# A nanobody against an HTH hxlR-type domain-containing protein

The target was an HTH hxlR-type domain-containing protein from Actinomycetes.

Target sequence: MAGACPSRAVLEHVTSKWGSLTLTALSSEPARFGELRRTIGGISEKMLSQTLKSLESDGLVDRRVQSTTPLHVDYALTPSGQTVAQAVRTLVLAVYDVMPEVLKVADSA

Starting nanobody, numbered sequentially like the target: QVQLVESGGGSVQAGGSLRLSCAASGQIFPNYIFGWFRQAPGKEREGVAALVPRDGKTYYADSVKGRFTVSLDNAKNTVYLQMNSLKPEDTALYYCAAGLLLALLLAGGDDNAYWGQGTQVTVSA

Predicted complex (target, then binder):
Amino acid sequence: MAGACPSRAVLEHVTSKWGSLTLTALSSEPARFGELRRTIGGISEKMLSQTLKSLESDGLVDRRVQSTTPLHVDYALTPSGQTVAQAVRTLVLAVYDVMPEVLKVADSA
Amino acid sequence: QVQLVESGGGSVQAGGSLRLSCAASGQIFPNYIFGWFRQAPGKEREGVAALVPRDGKTYYADSVKGRFTVSLDNAKNTVYLQMNSLKPEDTALYYCAAGLLLALLLAGGDDNAYWGQGTQVTVSA
């Protein structure tokens, strides 16, 4: 079963700039589209829409219709999405822990 | 929707201390982190310190470690940078920034963060 999932594609989605930012933004609470744009900062409507559709297709984000009059839609992490978001956060914190050494290497000729 | 206003900059002699403040207002999300960056004339902007409130973690550039301390007053939504044992090399325009974890830190920041206008710190010999 594991080999039938497009795990490489999912890995690429969740480690991408916008994928990781979107997962991180949703990790504390559900959010509406406009709230996500403001939380992430600098993301276009097109890019956020594409990112959310990708993560939804991966089963990591749910698009939830909260009401229809007026229309209220929000996005939330699924249980799998919460698992992946925590792993992404851990990875990013590890990178920040090592950045001083990385910068020393980059400055070395 | 986040506004950051830095204050507390000024001129000081080498060995002195300054405390910078960054008042944050607007919609501040639980997963935001805060950072201090600086840019000296003719140099690229560099990360100085960061604070990750959710995890209680702080990060410092090697050049300021042991001399600078970043902290947060949640009641006032204000981030501080205590700068001790200042050197002429610390002279720069200091910026406060806020954003999600991946968007910031120690390597000069990212467009995906909110930035203040900066406050000047000048350290004379």
């Amino acid at each position: 079963m594991a080999g039938a999932c497009p795990s490489r594609a999912v890995l690429e989605h969740v480690t991408s700039k916008w994928g990781s930012l979107t997962l991180t933004a949703l990790s504390s609470e559900p959010a509406r589209f406009g709230e996500l744009r403001r939380t992430i900062g600098g993301i276009s409507e097109k890019m956020l829409s594409q990112t959310l559709k990708s993560l939804e297709s991966d089963g990591l984000v749910d698009r939830r219709v909260q009401s229809t009059t007026p229309l209220h839609v929000d996005y939330a992490l699924t249980p799998s999405g919460q698992t992946v978001a925590q792993a992404v956060r851990t990875l990013v914190l590890a990178v920040y822990d090592v950045m001083p050494e990385v910068l020393k290497v980059a400055d070395s000729a | 929707q986040v506004q950051l206003v830095e204050s507390g900059g000024g001129s000081v002699q080498a060995g002195g201390s300054l405390r910078l403040s960054c008042a944050a207002s607007g919609q501040i999300f639980p997963n935001y982190i805060f950072g201090w960056f600086r840019q000296a004339p003719g140099k690229e902007r560099e990360g100085v310190a960061a604070l990750v409130p959710r995890d209680g973690k702080t990060y410092y550039a090697d050049s300021v470690k042991g001399r600078f301390t970043v902290s947060l007053d949640n009641a006032k939504n204000t981030v501080y940078l205590q700068m001790n044992s200042l050197k002429p090399e610390d002279t720069a325009l200091y910026y406060c920034a806020a954003g999600l974890l991946l968007a910031l830190l120690l390597a000069g920041g990212d467009d995906n963060a909110y930035w203040g206008q900066g406050t000047q710190v000048t350290v004379s010999a």

Nothing here was measured: all structures and all effects on binding were predicted by computation.

## The binder's loops near target R38 to G41

The first round altered the binder by Y to I at position 114, in CDR3, where the tyrosine had hydrogen-bonded to the backbone of target R38. The predicted grip loosened, and the starting design remained the parent sequence. The mutant could not be placed reliably on the target, but isoleucine lacks both the reach and the hydroxyl of tyrosine, so the backbone bond was probably forfeited.

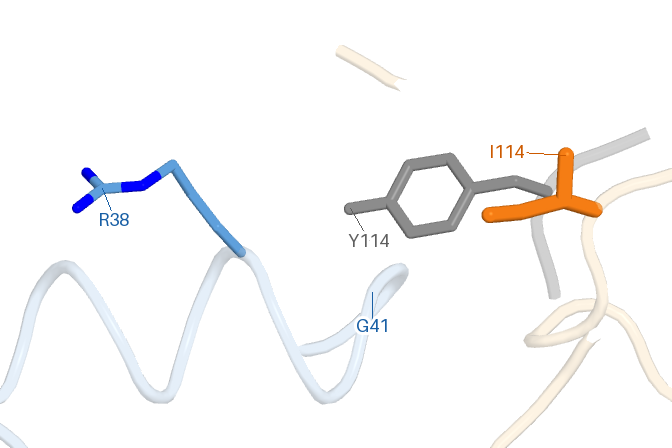
Y to I at binder position 114 near target R38 and G41, with the old side chain in gray, the new one in orange and target residues in blue. The close-ups each come from a single predicted structure, whose polar contacts are dashed; the text follows the consensus of the predictions, so the two can differ.

Round 2 evaluated Y to Q at position 32, in CDR1. The binder's Y32 had rested against target T39 and hydrogen-bonded to the backbone of R38 and T39. The computed verdict was unfavorable, and no dependable model of the complex emerged. Glutamine can form hydrogen bonds, but its flexible chain may have been a poor substitute for a flat, rigid ring.

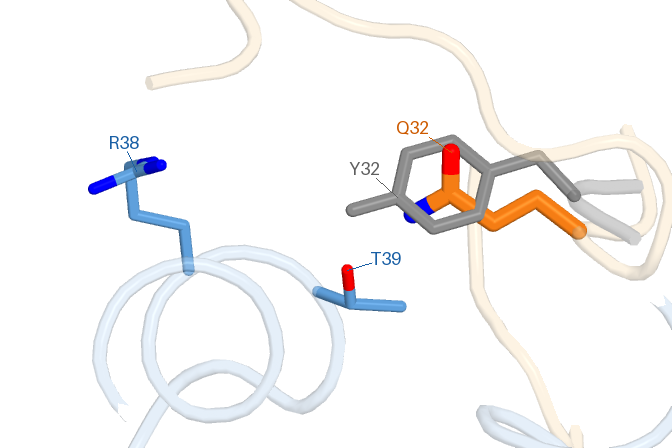
Y to Q at binder position 32, beside target R38 and T39.

In round 3 the binder took on N to H at position 112. This CDR3 asparagine had lain against target W18 while hydrogen-bonding to K17 and the backbone of G41. Predicted engagement was impaired, and the binding arrangement became uncertain. A bulkier imidazole perhaps could not satisfy the same partners as the compact amide.

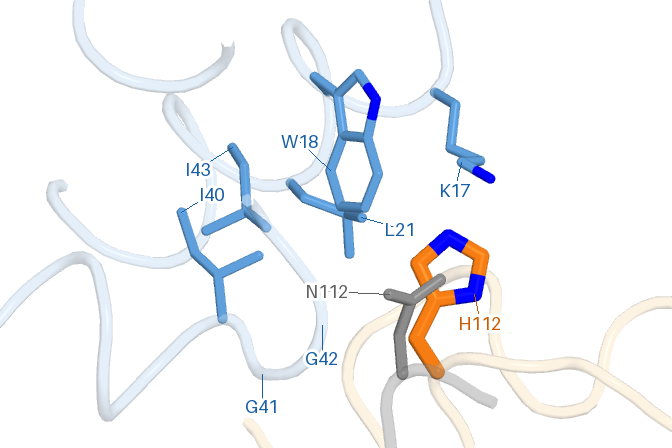
N to H at binder position 112, among target residues including K17, W18 and G41.

## Light contacts and polar contacts across the CDRs

Round 4 introduced A to S at position 103, a CDR3 residue that had only grazed target Y96. The mutation was computed to be roughly binding-neutral and was not kept. The serine brushed target L21 instead, suggesting that neither small side chain contributed much in this setting.

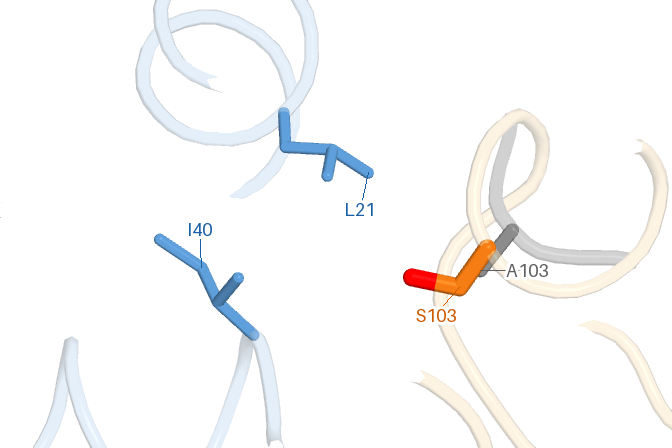
A to S at binder position 103, with target L21 and I40.

Round 5 brought N to S at position 31, in CDR1, where the asparagine had hydrogen-bonded to target S27 and the backbone of T24. With serine included, the binder was predicted to underperform the parent sequence, and its placement was unresolved. The shorter side chain may have been unable to span the partners that the amide had linked.

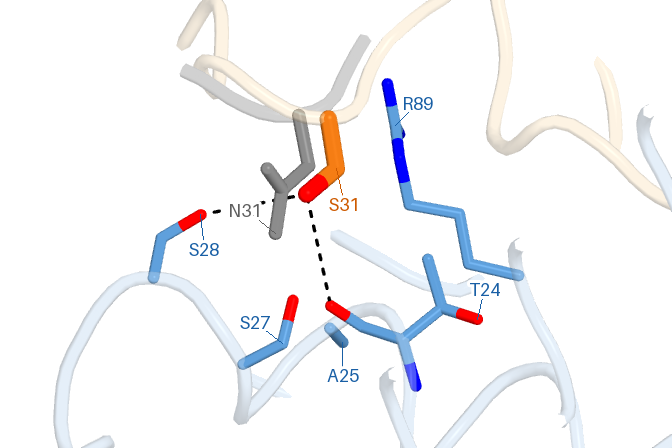
N to S at binder position 31, near target T24, S27 and S28.

In round 6 the binder was altered by D to R at position 110, replacing a CDR3 aspartate that had formed a salt bridge with target K17. Its modelled hold weakened. No trustworthy structure showed where the arginine went, but a positive charge next to the lysine would plausibly have turned attraction into repulsion.

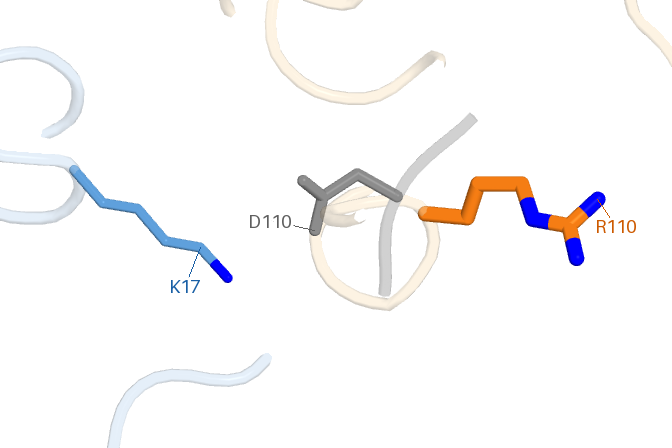
D to R at binder position 110, opposite target K17.

Round 7 assessed L to V at position 104, in CDR3, whose leucine had made only glancing contact with target Y96. The prediction was unfavorable, with no clear binding arrangement. So faint an original contact did not explain the loss, although a side chain branched close to the backbone might have disturbed the loop's shape.

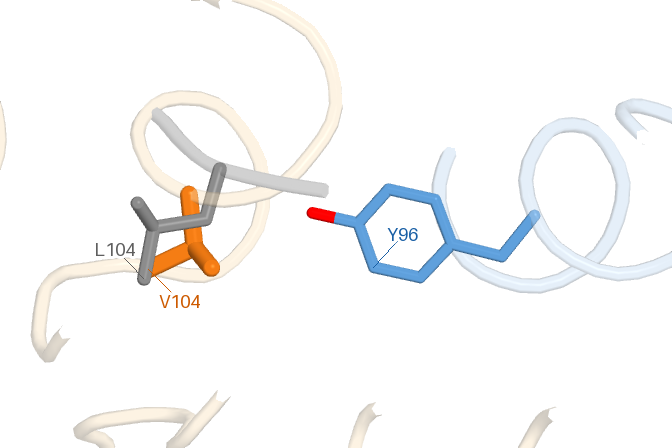
L to V at binder position 104, near target Y96.

The binder next took on V to R at position 52, in CDR2, where valine had just skimmed target R89. Engagement was expected to suffer, and the complex could not be modelled with assurance. The likely difficulty was a long, positive side chain in a spot already flanked by target R89 and binder R54.

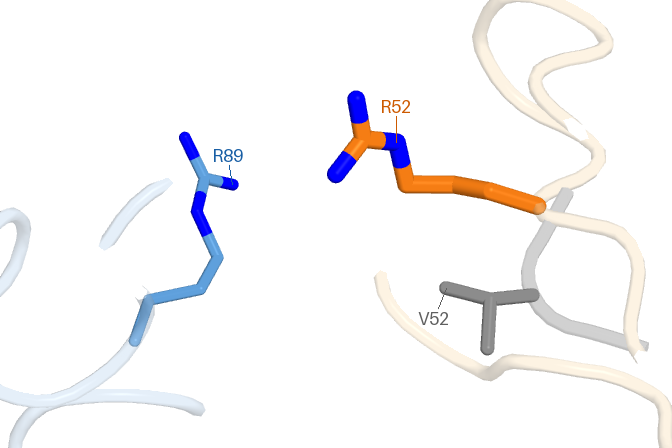
V to R at binder position 52, near target R89.

Round 9 combined N to V at position 31 with L to I at position 104. The binder's N31 had bonded to target S27 and the T24 backbone, while its L104 had lightly met target Y96. The pair was a predicted loss for binding and left the binder's position in doubt. Valine cannot reproduce an amide's hydrogen bonds, but the effects of the two mutations could not be separated.

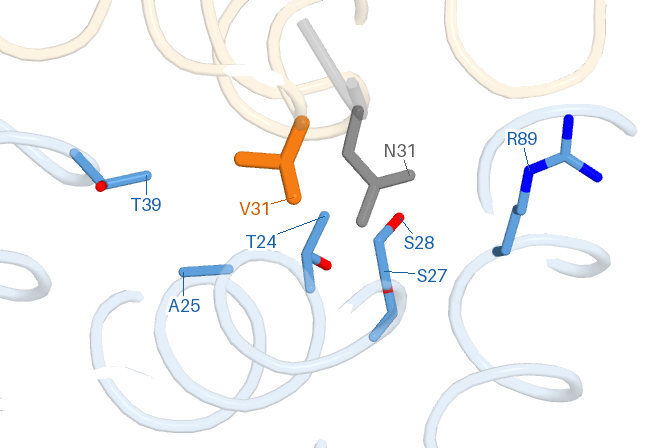
N to V at binder position 31, near target T24, S27 and S28.

## CDR1 and the hydrophobic stretch of CDR3

Round 10 paired F to S at position 29 with L to F at position 105. In CDR1, F29 had leaned on target T39, whereas L105 in CDR3 had no persistent partner on the target. With both included, the binder was predicted to outbind the parent sequence, and it became the new parent.

The binder's S29 kept only a trace of contact with T39, but its F105 settled against target M99 and L103, a nonpolar surface suited to an aromatic ring. Binder Q27 also gained hydrogen bonds to target T39 and the E35 backbone. Either the added hydrophobic contact or the adjustment of CDR1 could have helped, and neither mutation was tried alone.

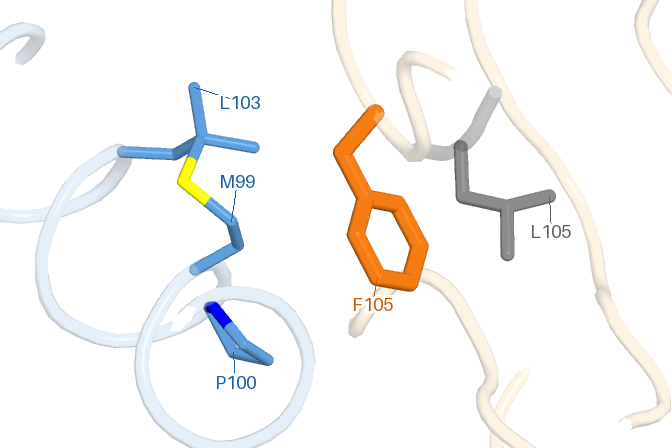
L to F at binder position 105, with target M99, P100 and L103 and the old binder superimposed on the new pose.

Round 11 altered the binder by N to H at position 31, where the asparagine now hydrogen-bonded to target S27, S28 and the T24 backbone. The predicted grip loosened greatly. Histidine lay against T24 and S27 without making those bonds. Binder Q27 also lost its bond to the target E35 backbone, and binder L100 its contact with T24. Taken with the serine and valine variants, this suggested that the site needed both the size and the bonding geometry of asparagine.

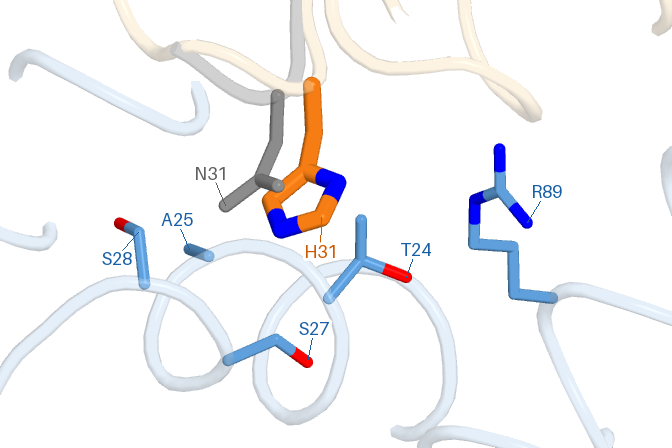
N to H at binder position 31, beside target T24, S27 and S28.

Round 12 evaluated L to I at position 102, in CDR3, where the leucine's backbone had hydrogen-bonded to target Y96. The computed effect was about neutral, so the parent sequence stood. Isoleucine nestled against target S20, L21 and V92, and a backbone bond to Y96 now came from binder F105. The loop seemed to have exchanged one set of contacts for a comparable one.

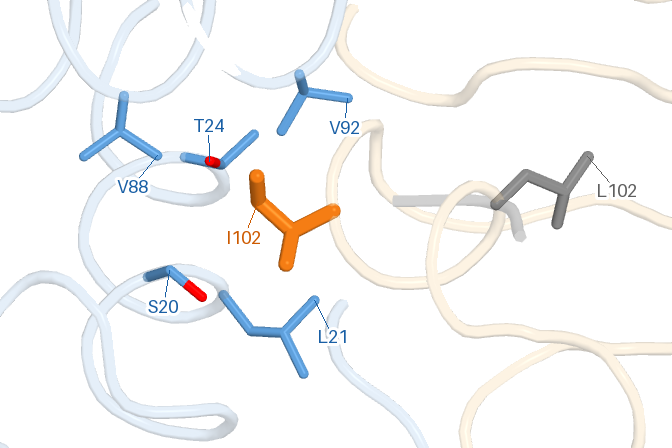
L to I at binder position 102, with target S20, L21 and V92 and the old binder superimposed on the new pose.

In round 13 the binder took on Q to V at position 27 and L to M at position 100. Its Q27 had hydrogen-bonded to target R38, T39 and the E35 backbone, and its L100 had sat among target L21, T24, A25, T39 and I40. Modelled engagement was impaired. Valine made no lasting contact, while methionine kept the leucine's neighbors except I40. Lost polar bonds, a poorer hydrophobic fit or both may have been responsible.

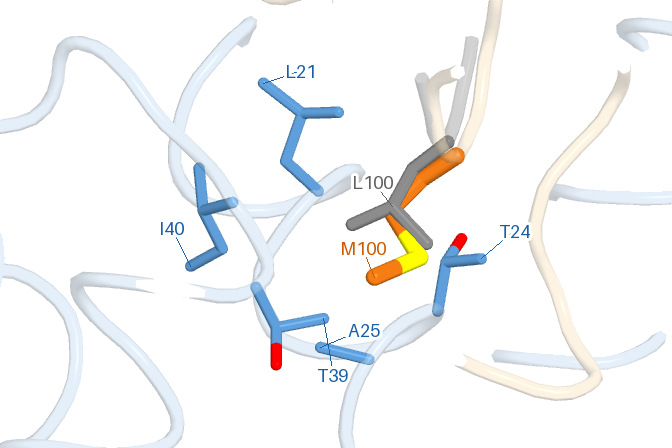
L to M at binder position 100, among target L21, T24, A25, T39 and I40.

Round 14 joined Q to N at position 27 with Y to I at position 114. The glutamine had bonded to target E35, R38 and T39, and the tyrosine had bonded to the R38 backbone while covering G41. Together they were a computed loss for binding, and neither replacement stayed in touch with the target. Asparagine was perhaps too short, but the mutation at 114 had already been unfavorable alone and might have accounted for the result.

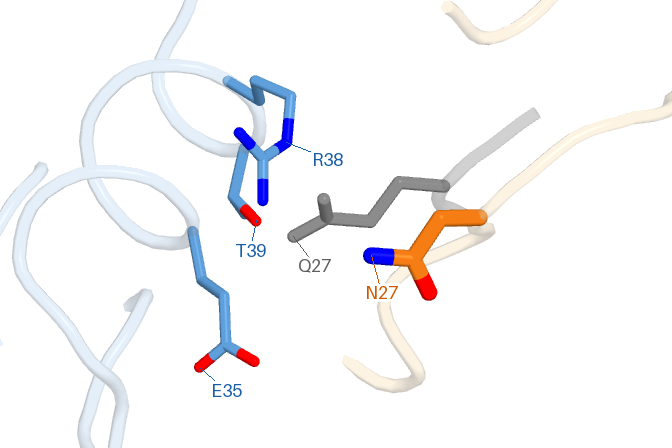
Q to N at binder position 27, near target E35, R38 and T39.

## The charged contacts at target K17 and R89

Round 15 introduced D to N at position 110, whose aspartate by then only grazed target K17. The resulting binder was predicted to track the parent sequence closely and was not adopted. The asparagine had no stable target contact, and a salt bridge between binder framework residue D62 and target K104 disappeared. The negative charge at 110 thus appeared dispensable in this parent, and the earlier cost of arginine may have reflected its positive charge or bulk.

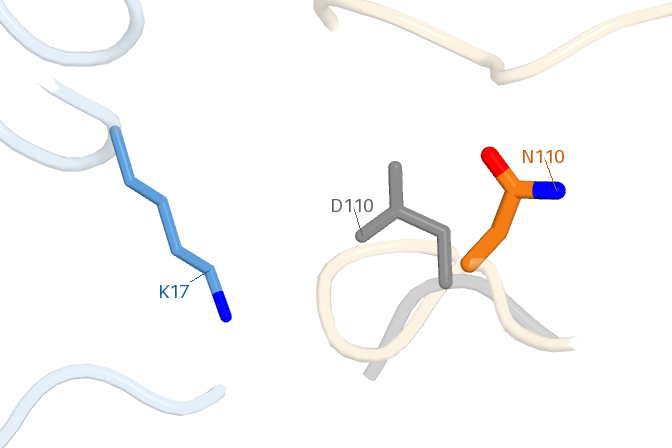
D to N at binder position 110, near target K17.

In round 16 the binder was altered by D to E at position 55, in CDR2. The aspartate had formed a salt bridge with target R89 and touched L93. The predicted grip tightened greatly, and this design became the parent sequence.

Glutamate kept the salt bridge and the L93 contact while also lying along R89. Elsewhere, the backbone of binder N31 gained a hydrogen bond to R89, and binder R54 gained one to target Q86. The extra methylene probably let the charges pair in a more comfortable geometry, allowing neighboring residues to settle against the target.

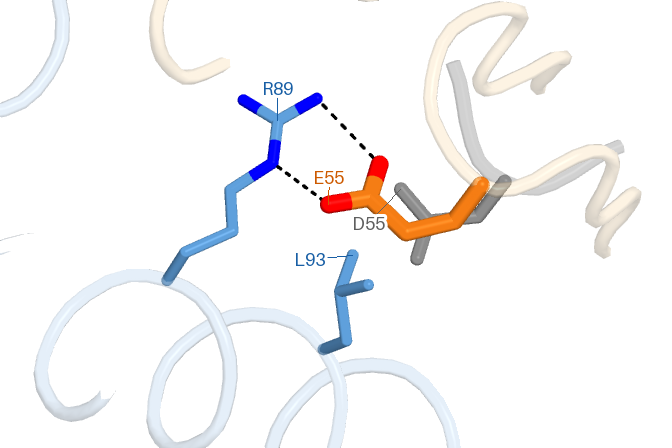
D to E at binder position 55, beside target R89 and L93.

## The surface from target Q86 to D97 and the CDR1 edge

Round 17 evaluated A to S at position 103 again, in a parent whose alanine had no consistent target contact. The computed verdict was favorable, and the serine was carried forward.

Binder S103 rested against target Y96, and the surrounding contacts shifted. Binder Y59 gained a hydrogen bond to target D97, the backbone of binder L100 gained one to R89, and binder L101 met target S20. In exchange, binder I33 and L101 gave up their nonpolar contacts with Y96, and binder L102 lost its backbone bond to it. The benefit may have come from this reseating of CDR3. Since the same mutation had been neutral in round 4, its value apparently depended on the mutations acquired in between.

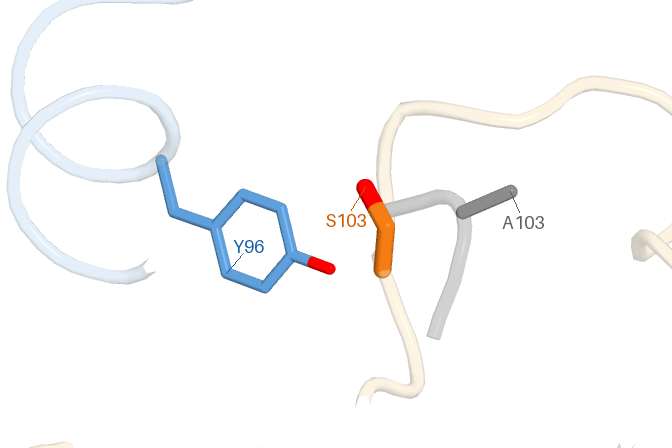
A to S at binder position 103, beside target Y96.

In round 18 the binder took on Y to L at position 32, where tyrosine had lain against target T39 and bonded to its backbone. Predicted engagement declined. Leucine did not hold on to the target, and although binder P30 gained contact with target S28, binder Q27 lost its bonds to E35 and T39. Because neither polar glutamine nor nonpolar leucine had sufficed, the site probably needed the ring and hydroxyl together.

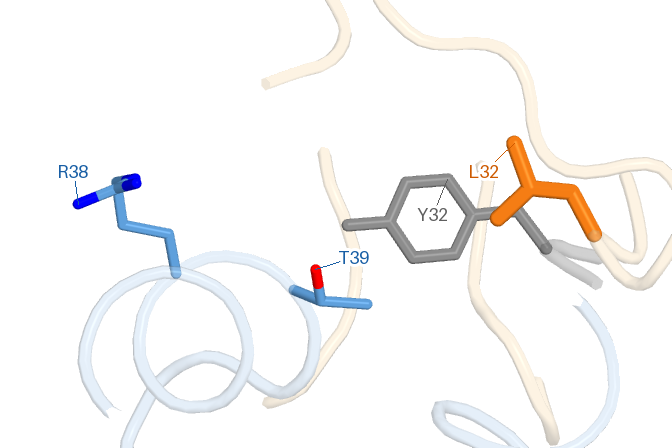
Y to L at binder position 32, near target R38 and T39.

Round 19 combined V to L at position 52 with R to A at position 54, both in CDR2. The valine had pressed against target L93. The arginine had hydrogen-bonded to target S27 and Q86 and lain against R89, despite their like charges. The pair was a predicted loss for binding and was discarded.

Leucine only skimmed L93, and alanine only skimmed R89. Binder P30 gained contact with target S28, but the bonds from binder N31 to S28 and from the binder L101 backbone to Y96 were lost. Any relief of charge repulsion seemed to have been outweighed, though the cost could not be assigned to either mutation.

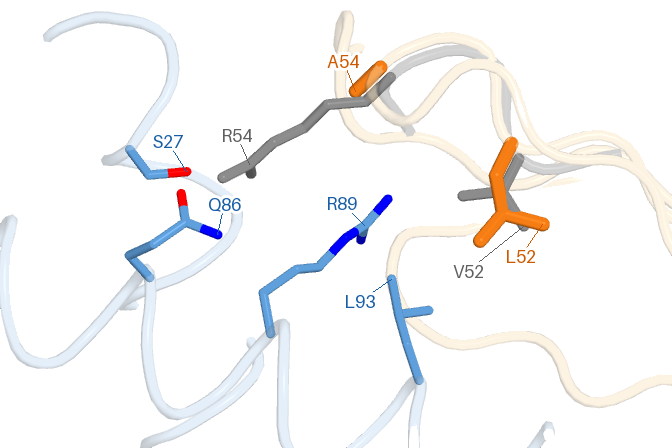
R to A at binder position 54 and V to L at position 52, with target S27, Q86, R89 and L93.

## The whole interface

The best design was the one from round 17, carrying F to S at position 29, D to E at position 55, A to S at position 103 and L to F at position 105. Its interface was modelled with confidence, and it was predicted to bind far better than the starting nanobody.

Final sequence: QVQLVESGGGSVQAGGSLRLSCAASGQISPNYIFGWFRQAPGKEREGVAALVPREGKTYYADSVKGRFTVSLDNAKNTVYLQMNSLKPEDTALYYCAAGLLLSLFLAGGDDNAYWGQGTQVTVSA

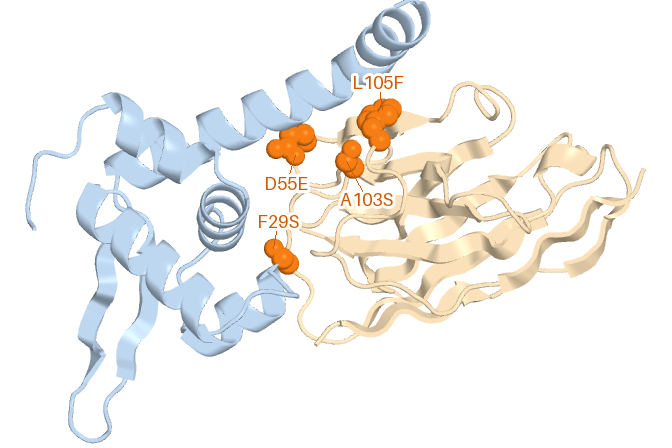
The final complex, with the target in pale blue, the binder in pale orange and the side chains that differ from the start as orange spheres.

The predictions favored a binder with a hydrophobic center and closely fitted polar edges. At the center, binder L100 and L101 covered the surface around target L21, A25, I40 and V92. Binder F105 extended that cover to target Y96, M99 and P100, although its benefit was seen only together with S29. A small serine at binder position 103 suited the approach to Y96 once the other mutations were present.

At the edges, the models favored asparagine at binder position 31 for target T24, S27 and S28, and at position 112 for target K17 and G41. They favored tyrosines at 32 and 114, whose hydroxyls could reach the target backbone at T39 and R38. Glutamate at binder position 55 was clearly preferred to aspartate opposite target R89. Binder Q27, V52 and R54 also appeared worth keeping, though Q27 and R54 were only ever replaced in paired mutations.

The predictions argued against arginine at binder positions 52 and 110, near the positive target residues R89 and K17, and against shortening binder L104 to valine. They also disfavored every tested replacement of the asparagines at 31 and 112 and the tyrosines at 32 and 114, even by side chains that could form hydrogen bonds of their own.